# Greasing a Groove Rimmed with Charge: A Minibinder Against the HigA Antitoxin

HigA is the antitoxin half of a bacterial toxin–antitoxin pair. The site considered here poses a mixed chemical problem: a hydrophobic groove between helices, bordered by acidic and basic side chains and by loops with exposed backbone. A binder must fill the first without neglecting the second. Structures and outcomes alike were computed from models and interface scoring; nothing was measured at the bench.

Target, HigA family antitoxin from Alphaproteobacteria: MADGTLRDQSIEPSHPGELLGEIVIPGTGLPKTHIAQRLHLSRQTLHDIITRKQPVTPTVAAKLGKLFGNGAGFWIRMQATYDTWHAEHDVDVSQIETLDMA

Starting binder, 76 residues: MAEFMIKVLEKAAETGNAGLTKSILLIAIEDKEFMKLYIKRMGGDKEKAKKALVDMGKDYIKNLEKLEKEIDKNMQ

Modelled complex:
């Protein structure tokens, strides 16, 4: 379980596309088009993930986890951490009152 | 799988990418296979492995005491 005090909210967590585009794919020595083909993704879909225009969905996470051998859970958790930070920082919830659940 | 996480964590830390390093580290320390392999890479020295992981996170993670406890928990 993520502990709010472990997370430094001043540092934006990375979108999994950054890891994929900056480290993982370059580390293969293969072109992005080849990686997209192996993942059964369009070039545009892979590009949009790498440029952070699109999330890593559970389906894509399963494909990445298989291709790179690190499991779907790694990719899902990385995306969830990114999404949580942005939900907490980018969404105005001031008009929503917390229910009294006593 | 665990070798993947070590490789990308070390590369991210080497480049000074704070967000990437933090993101990978928080996932990696909860993975028992990662922890086993990381300790092995440090010659079986659990304290050396713990220090290295804590040092990676110290500038990016607010509560170092809790980071240390999570690392200890997953070194069992």
């Amino acid at each position: 379980m993520a502990d709010g005090t472990l997370r430094d909210q001043s540092i934006e967590p990375s979108h999994p596309g950054e890891l994929l585009g900056e480290i993982v794919i370059p580390g293969t020595g293969l072109p992005k088009t080849h990686i997209a083909q192996r993942l059964h993704l369009s070039r545009q879909t892979l590009h949009d993930i790498i440029t952070r225009k699109q999330p890593v969905t559970p389906t894509v996470a399963a494909k990445l986890g298989k291709l790179f051998g690190n499991g779907a859970g790694f990719w899902i958790r990385m995306q969830a951490t990114y999404d949580t930070w942005h939900a907490e920082h980018d969404v105005d919830v001031s008009q929503i009152e917390t229910l009294d659940m006593a | 799988m665990a070798e993947f996480m070590i490789k990308v964590l070390e590369k991210a830390a080497e480049t000074g990418n704070a967000g990437l390093t933090k993101s990978i580290l928080l996932i990696a320390i909860e993975d028992k296979e990662f922890m086993k392999l990381y300790i092995k890479r440090m010659g079986g020295d659990k304290e050396k492995a713990k220090k290295a992981l804590v040092d990676m996170g110290k500038d990016y993670i607010k509560n170092l005491e809790k980071l240390e406890k999570e690392i200890d928990k997953n070194m069992q």

In the starting model, binder helices 1 and 2 lined the groove formed by the target's L19, I23, V24, F68, F74 and M78. Polar binder residues met the target's E18, R77 and loop backbone. This design was the first incumbent.

## Helices 1 and 2 in the hydrophobic groove

The first mutant combined F4L on helix 1 with G19W on helix 2. Binder F4 had packed against the target's V24, F68, N70, F74 and W75, while G19 only grazed I11, E12 and S14. Scoring of F4L with G19W against the target placed it far below the incumbent, which was kept. The mutant's pose was too uncertain to show new contacts. Leucine's smaller, non-aromatic side chain may have filled the pocket poorly, though the bulk of W19 could equally be to blame.

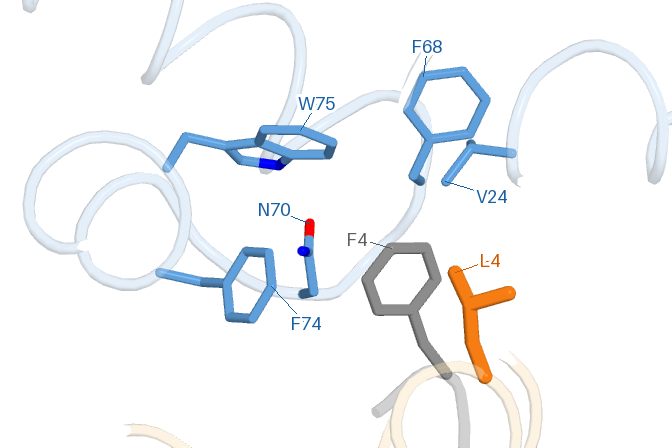
F4L, with the old side chain in gray, the new one in orange and the target's V24, F68, N70, F74 and W75 in blue. Only one of the repeated predictions is pictured each time, with dashes for its possible hydrogen bonds; the text counts only contacts that most of the models share.

The next mutant paired M5I with A18M. Binder M5 had packed on the target's F74, and A18 had lightly touched I11. Predicted affinity class for the pair: unaltered, so the incumbent stayed. I5 still packed on F74, while M18 found no lasting contact. One hydrophobic side chain probably replaced another adequately at position 5.

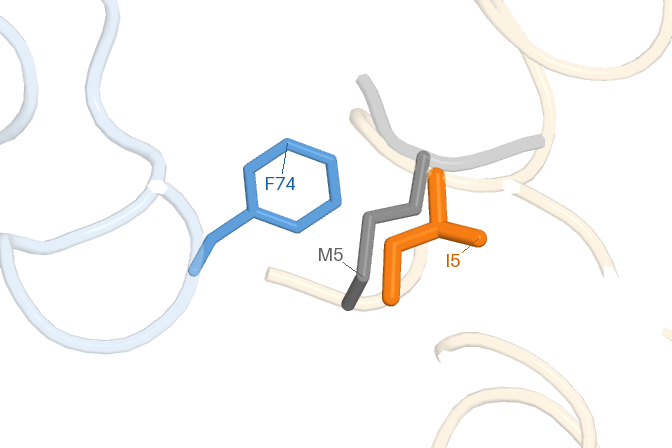
M5I beside the target's F74.

Helix 2 then received L20E, alongside L67V on helix 5. Binder L20 had packed on the target's S14, L19 and I23, and its backbone had hydrogen-bonded to S14; L67 had no steady contact. The L20E, L67V variant was predicted to lose affinity, and the incumbent remained. No dependable pose emerged, but a charged side chain facing L19 and I23 is a likely cost.

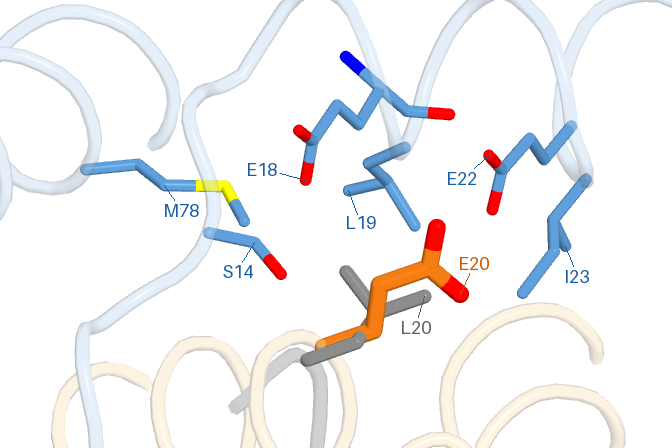
L20E near the target's S14, E18, L19, E22, I23 and M78.

Another mutant carried V8L and I27W. Binder V8 had packed on the target's L19 and I23, and I27 on F74, R77 and M78. Expected consequence of V8L with I27W: weakened binding, with no change of incumbent. New contacts could not be read reliably. Both swaps added bulk to a packed surface, which may have strained the fit; their effects cannot be separated.

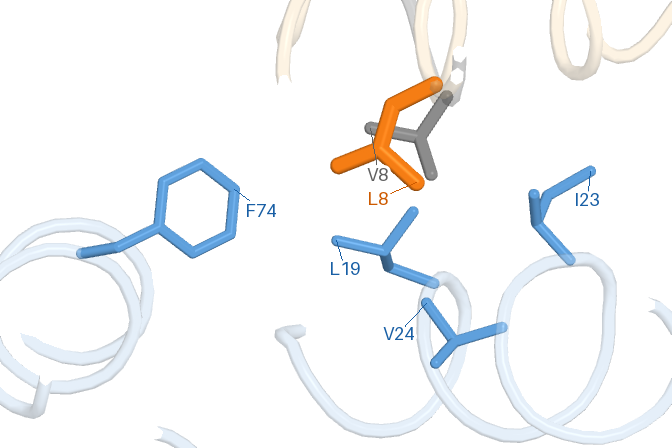
V8L near the target's L19, I23, V24 and F74.

Position 20 was revisited with L20F, joined by A12V. Binder A12 had merely brushed the target's I23; L20 still had its S14, L19 and I23 contacts. Following these swaps, the target was predicted to be bound worse than by the incumbent, which was retained. The pose was again unreliable. Phenylalanine is hydrophobic but larger than leucine, so size may matter here as well as polarity.

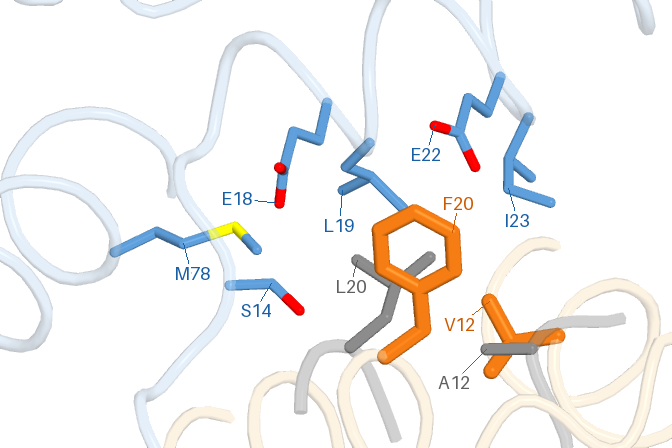
L20F and A12V near the target's S14, E18, L19, E22, I23 and M78.

## The charged rim and the binder's loop

Attention moved to the rim with K22Q on helix 2 and I61V in the loop. Binder K22 had hydrogen-bonded to the backbone of the target's D8 and I11, while I61 had lightly touched L6 and D8. Scoring of K22Q with I61V placed it above the incumbent, by prediction, and it became the new incumbent. Q22 now hydrogen-bonded to and packed on R7; V61 packed on L6. Removing a positive charge near positively charged R7 may have helped, although V61 changed too.

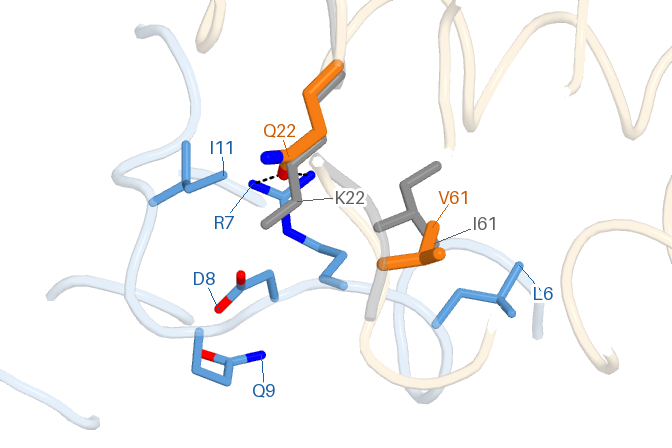
K22Q and I61V near the target's L6, R7, D8, Q9 and I11.

A mutant with A12G and N17K followed. Binder A12 had only skimmed the target's I23, and N17 had hydrogen-bonded to E18. Predicted affinity class for A12G with N17K: unaltered, leaving the incumbent in place. K17 formed salt bridges with E18 and E22, but L20 lost its backbone hydrogen bond to S14. The new charge pairing may have been offset by that loss.

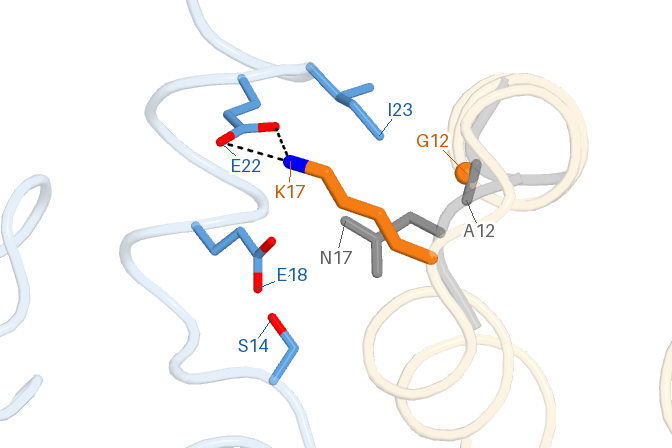
N17K and A12G near the target's S14, E18, E22 and I23.

Q22F and E30Y came next. Binder Q22 had engaged the target's R7; E30 had made a salt bridge with R77 and bonded to the backbone of A2, while sitting near like-charged D3. The Q22F, E30Y variant was predicted to lose a great deal of affinity, and it was set aside. F22 still packed on R7 and Y30 packed on M1, but L20 lost its packing on S14. Tyrosine could not supply E30's negative charge to R77, one plausible cost.

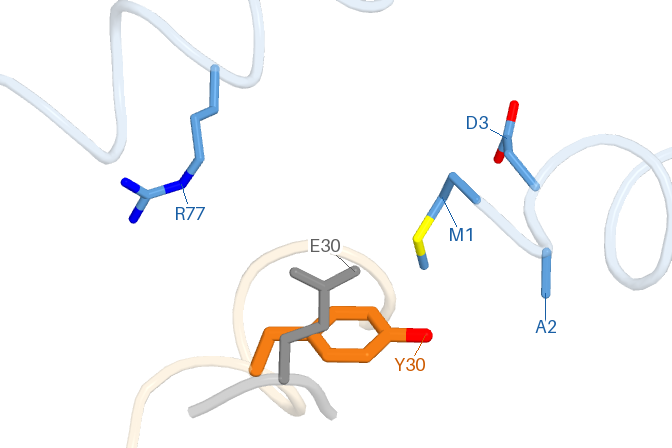
E30Y near the target's M1, A2, D3 and R77.

N17S was then combined with K62M. Binder N17 had hydrogen-bonded to the target's E18, and K62 had shared a backbone-to-backbone hydrogen bond with L6. Expected consequence of N17S with K62M: strengthened binding, and this mutant became the incumbent. S17 only grazed S14 and E18. M62 kept the L6 bond and added packing on D8, while L20 gained packing on E18 and I24 on L19. The extra packing may explain the gain, but neither swap was isolated.

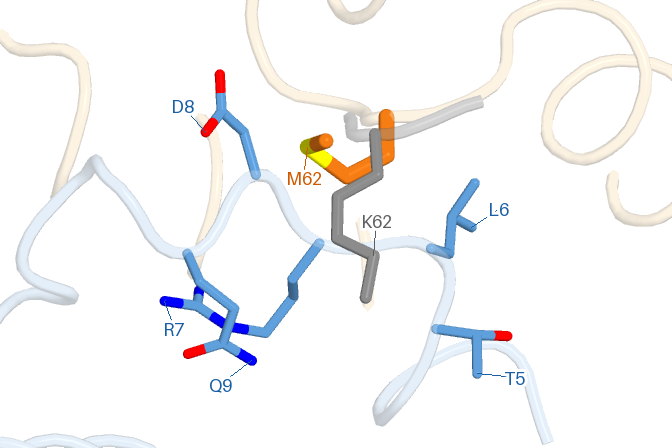
K62M near the target's T5, L6, R7, D8 and Q9.

## Where the groove meets the rim

M5L and A12E returned to helix 1. Binder M5 had packed on the target's F74, and A12 had barely met I23. Following these swaps, the target was predicted to be bound far worse than by the incumbent, which stood. L5 now scarcely reached F74, and E12 packed on I23. F4 exchanged F68 for F74, L20 lost its backbone bond to S14, and S23 lost M78. Placing a charge against hydrophobic I23 is a likely penalty.

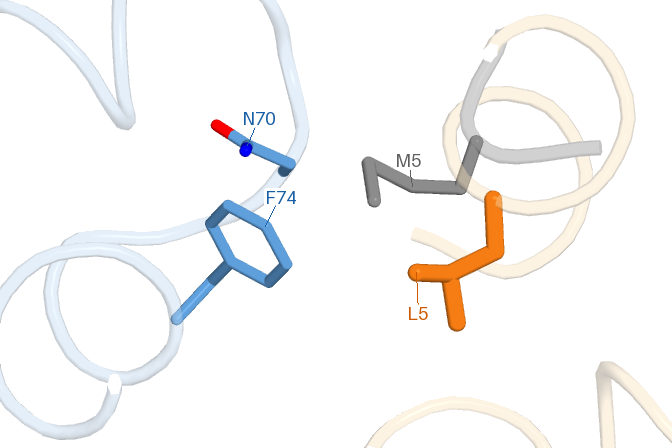
M5L near the target's N70 and F74.

Q22M was paired with L67F. Binder Q22 had hydrogen-bonded to the target's R7 and the backbone of D8, and packed on R7 and I11; L67 had grazed L6. Scoring of Q22M with L67F placed it level with the incumbent in predicted binding, so nothing was carried forward. M22 touched R7 only lightly, and F67 still just grazed L6. Methionine, like glutamine, adds no positive charge beside R7, which may be why it was tolerated.

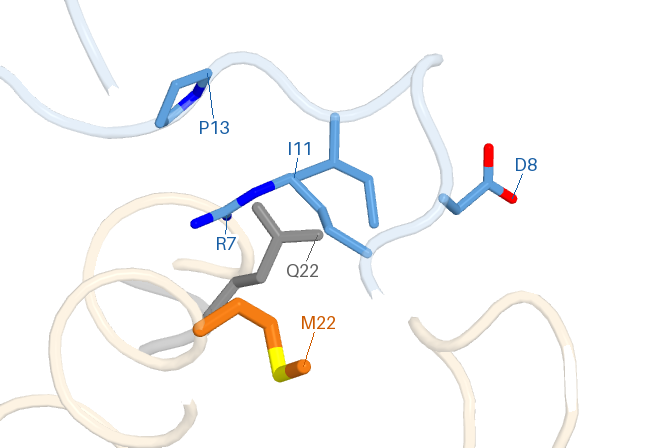
Q22M near the target's R7, D8, I11 and P13.

The same position then received Q22E, with V61W in the loop. Binder Q22 still had its R7, D8 and I11 contacts, and V61 packed on the target's L6. Predicted affinity class for Q22E with V61W: severely compromised; the incumbent held. E22 formed a salt bridge with R7, yet W61 only brushed L6 and S23 lost M78. Tryptophan's bulk may have suited the loop poorly, outweighing the favorable charge pairing.

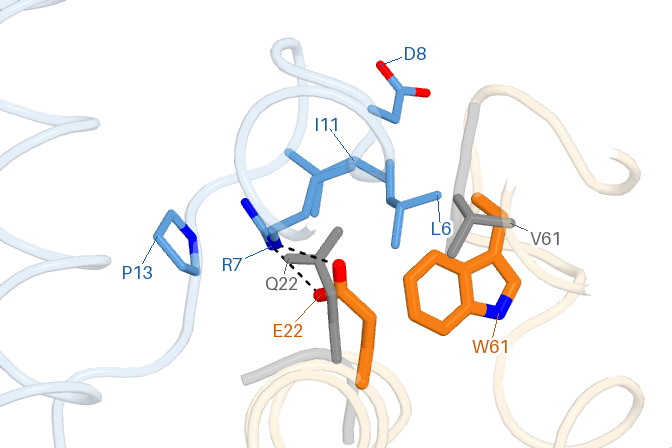
Q22E and V61W near the target's L6, R7, D8, I11 and P13.

A triple mutant joined F4L, E30R and V61A. Binder F4 had packed on the target's V24 and F68, E30 had bridged R77 and bonded to the backbone of A2, and V61 had covered L6. The variant was predicted to lose much affinity and was not adopted. L4 packed on F68 and N70, R30 bridged D3, and A61 lost L6. L20, Q22 and S23 also shed contacts. Reversing the charge near positively charged R77 is one likely cost among three swaps.

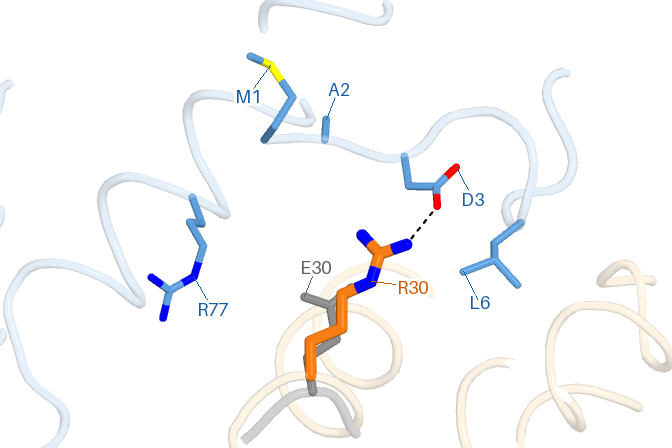
E30R near the target's M1, A2, D3, L6 and R77.

G19F and S23D altered helix 2. Binder G19 had skimmed the target's I11, E12, P13 and S14; S23 had hydrogen-bonded to the backbone of S14 and packed on M78. Expected consequence of G19F with S23D: greatly weakened binding, so the incumbent stayed. D23 bridged R7 and kept bonding to S14, while F19 packed on I11. However, L20 lost its packing on S14 and E18. A large ring in place of glycine may have crowded the interface.

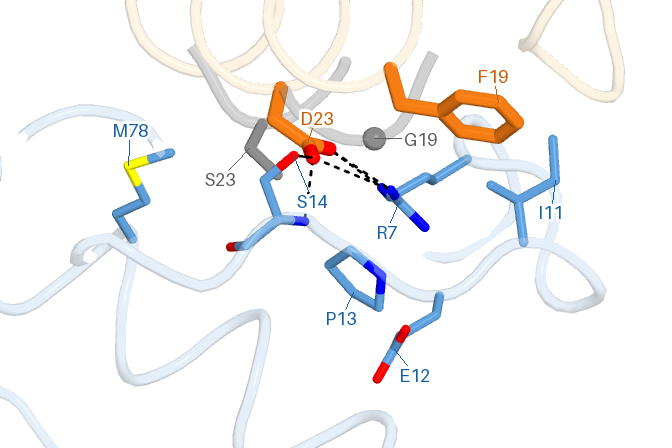
S23D and G19F near the target's R7, I11, E12, P13, S14 and M78.

## The outer loop and helix 5

A12Y, Y60V and K73V were made together. Binder A12 had grazed the target's I23, Y60 had packed on I11 and shared a backbone-to-backbone bond with D8, and K73 had touched M1. Following these swaps, the target was predicted to be bound far worse than by the incumbent, which remained. Y12 and V73 made no steady contacts, and V60 barely met I11. K11 also lost I23, and L20 its backbone bond to S14. Valine's smaller side chain probably covered I11 less well.

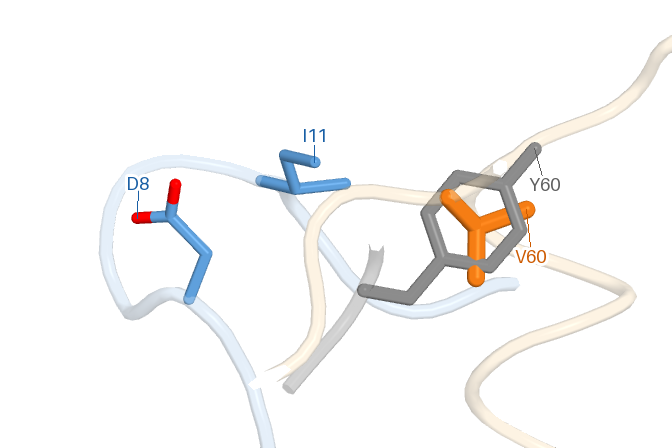
Y60V near the target's D8 and I11.

Next came S23F, Y60P and E70K. Binder S23 had bonded to the backbone of the target's S14 and packed on M78, Y60 had met D8 and I11, and E70 had packed on A2. Scoring of this triple mutant placed it far below the incumbent in predicted binding, and it was dropped. F23 packed on F74, R77, M78 and T81; P60 kept I11 but lost D8; K70 packed on L6. Phenylalanine lacks the polar group that served S14, a possible cost despite its broader packing.

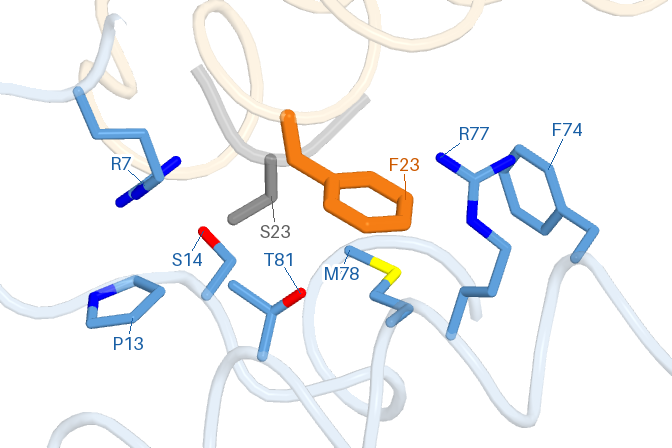
S23F near the target's R7, P13, S14, F74, R77, M78 and T81.

L37E, D59E and E70I formed another triple mutant. Binder L37 had no steady target contact, D59 had grazed the target's D8 and I11, and E70 had packed on A2. Predicted affinity class for L37E, D59E and E70I: improved, making this the new incumbent. E37 remained without contact, E59 still grazed D8 and I11, and I70 lightly touched L6. E30 even lost its packing on A2 and its salt bridge with R77. The contacts do not explain the gain.

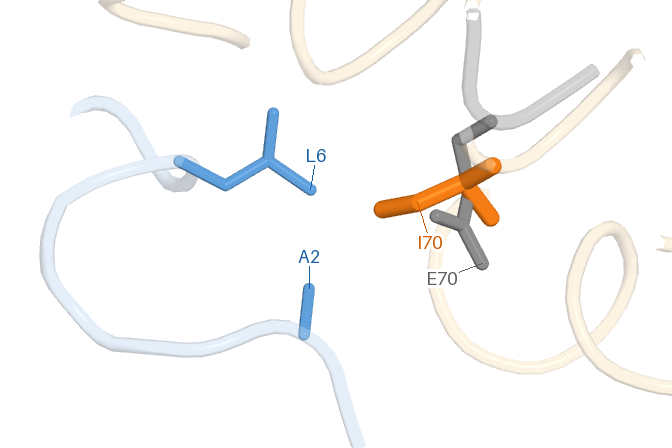
E70I near the target's A2 and L6.

## Back across the groove to R7

F4L appeared again, with K11I and L26E. Binder F4 had packed on the target's V24, F68 and N70, K11 on I23, and L26 on R7. The variant was predicted to lose affinity heavily, and the incumbent was kept. L4 retained only F68; I11 still packed on I23; E26 bridged R7 and packed on L6. Q22 lost its bond to R7. The smaller L4 again offered no aromatic ring to the pocket, a probable contributor.

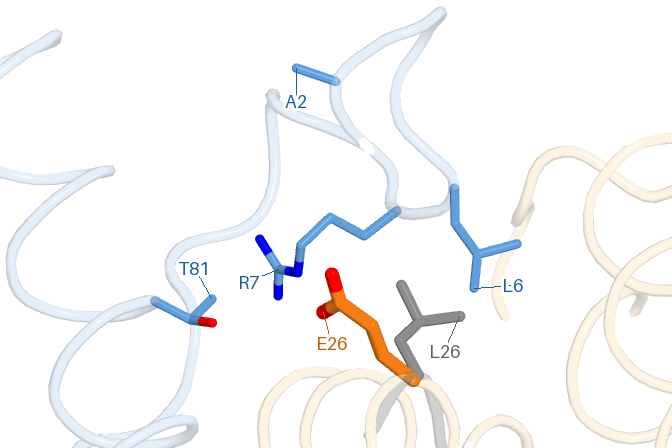
L26E near the target's A2, L6, R7 and T81.

Q22F was also tried with I27D. Binder Q22 had bonded to the target's R7 and the backbone of D8, and I27 had packed on F74, R77 and M78. Expected consequence of Q22F with I27D: much weaker binding, with the incumbent unchanged. F22 packed only on R7. D27 bridged R77 and still packed on F74, but lost M78. A charged side chain among hydrophobic neighbors probably cost more than the salt bridge returned.

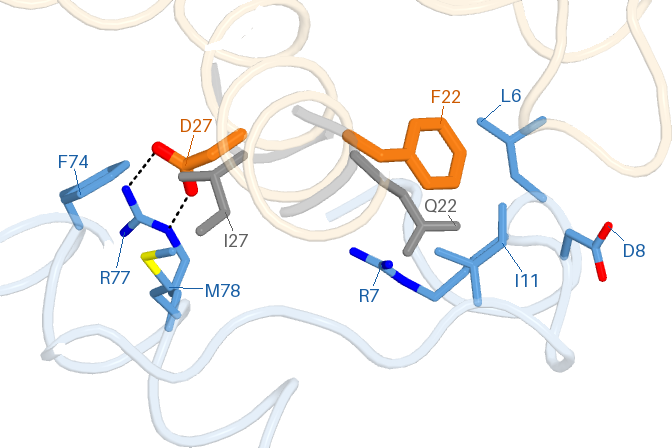
Q22F and I27D near the target's L6, R7, D8, I11, F74, R77 and M78.

## The finished complex

The overall best was the mutant that introduced L37E, D59E and E70I, which also carried K22Q, I61V, N17S and K62M. It was predicted to bind far better than the starting design.

Final binder: MAEFMIKVLEKAAETGSAGLTQSILLIAIEDKEFMKEYIKRMGGDKEKAKKALVDMGKEYVMNLEKLEKIIDKNMQ

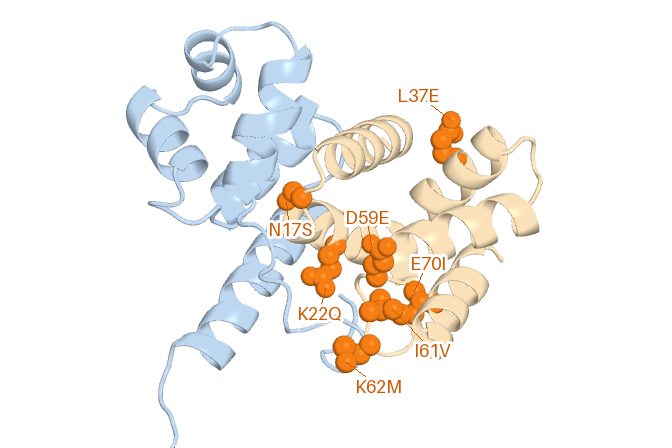
The whole final complex, with the target in pale blue, the binder in pale orange and the side chains changed from the start as orange spheres.

## What this target wants from a binder

The predictions favor a hydrophobic core built from binder F4, V8, L20 and I27 against the target's L19, I23, V24, F68, F74 and M78. An aromatic residue at position 4 looks valuable: every mutant with F4L fell far behind, though always with other swaps. Position 20 favors leucine over charged E or bulkier F, again with partner swaps present. At position 5, M and I appeared interchangeable, while L appeared only in a losing pair. Enlarging V8 and I27 together, or charging I27, was not favored.

Around the target's R7, the predictions favor an uncharged, flexible side chain at binder position 22: Q or M, rather than F. E22 remains unresolved, because it was tried only with W61. Position 61 favors a modest hydrophobic residue such as V against L6, and M62 is a reasonable neighbor. S23, with its small polar side chain, and G19 are best left alone, as is Y60, while E30 seems better kept acidic; these lessons come from combined swaps and remain provisional.

Above all, a new salt bridge is no guarantee. Several mutants gained one with R7, R77 or D3 and were still predicted to bind far worse. For this site, the safer course is to preserve the hydrophobic fit first, then tune the charged rim.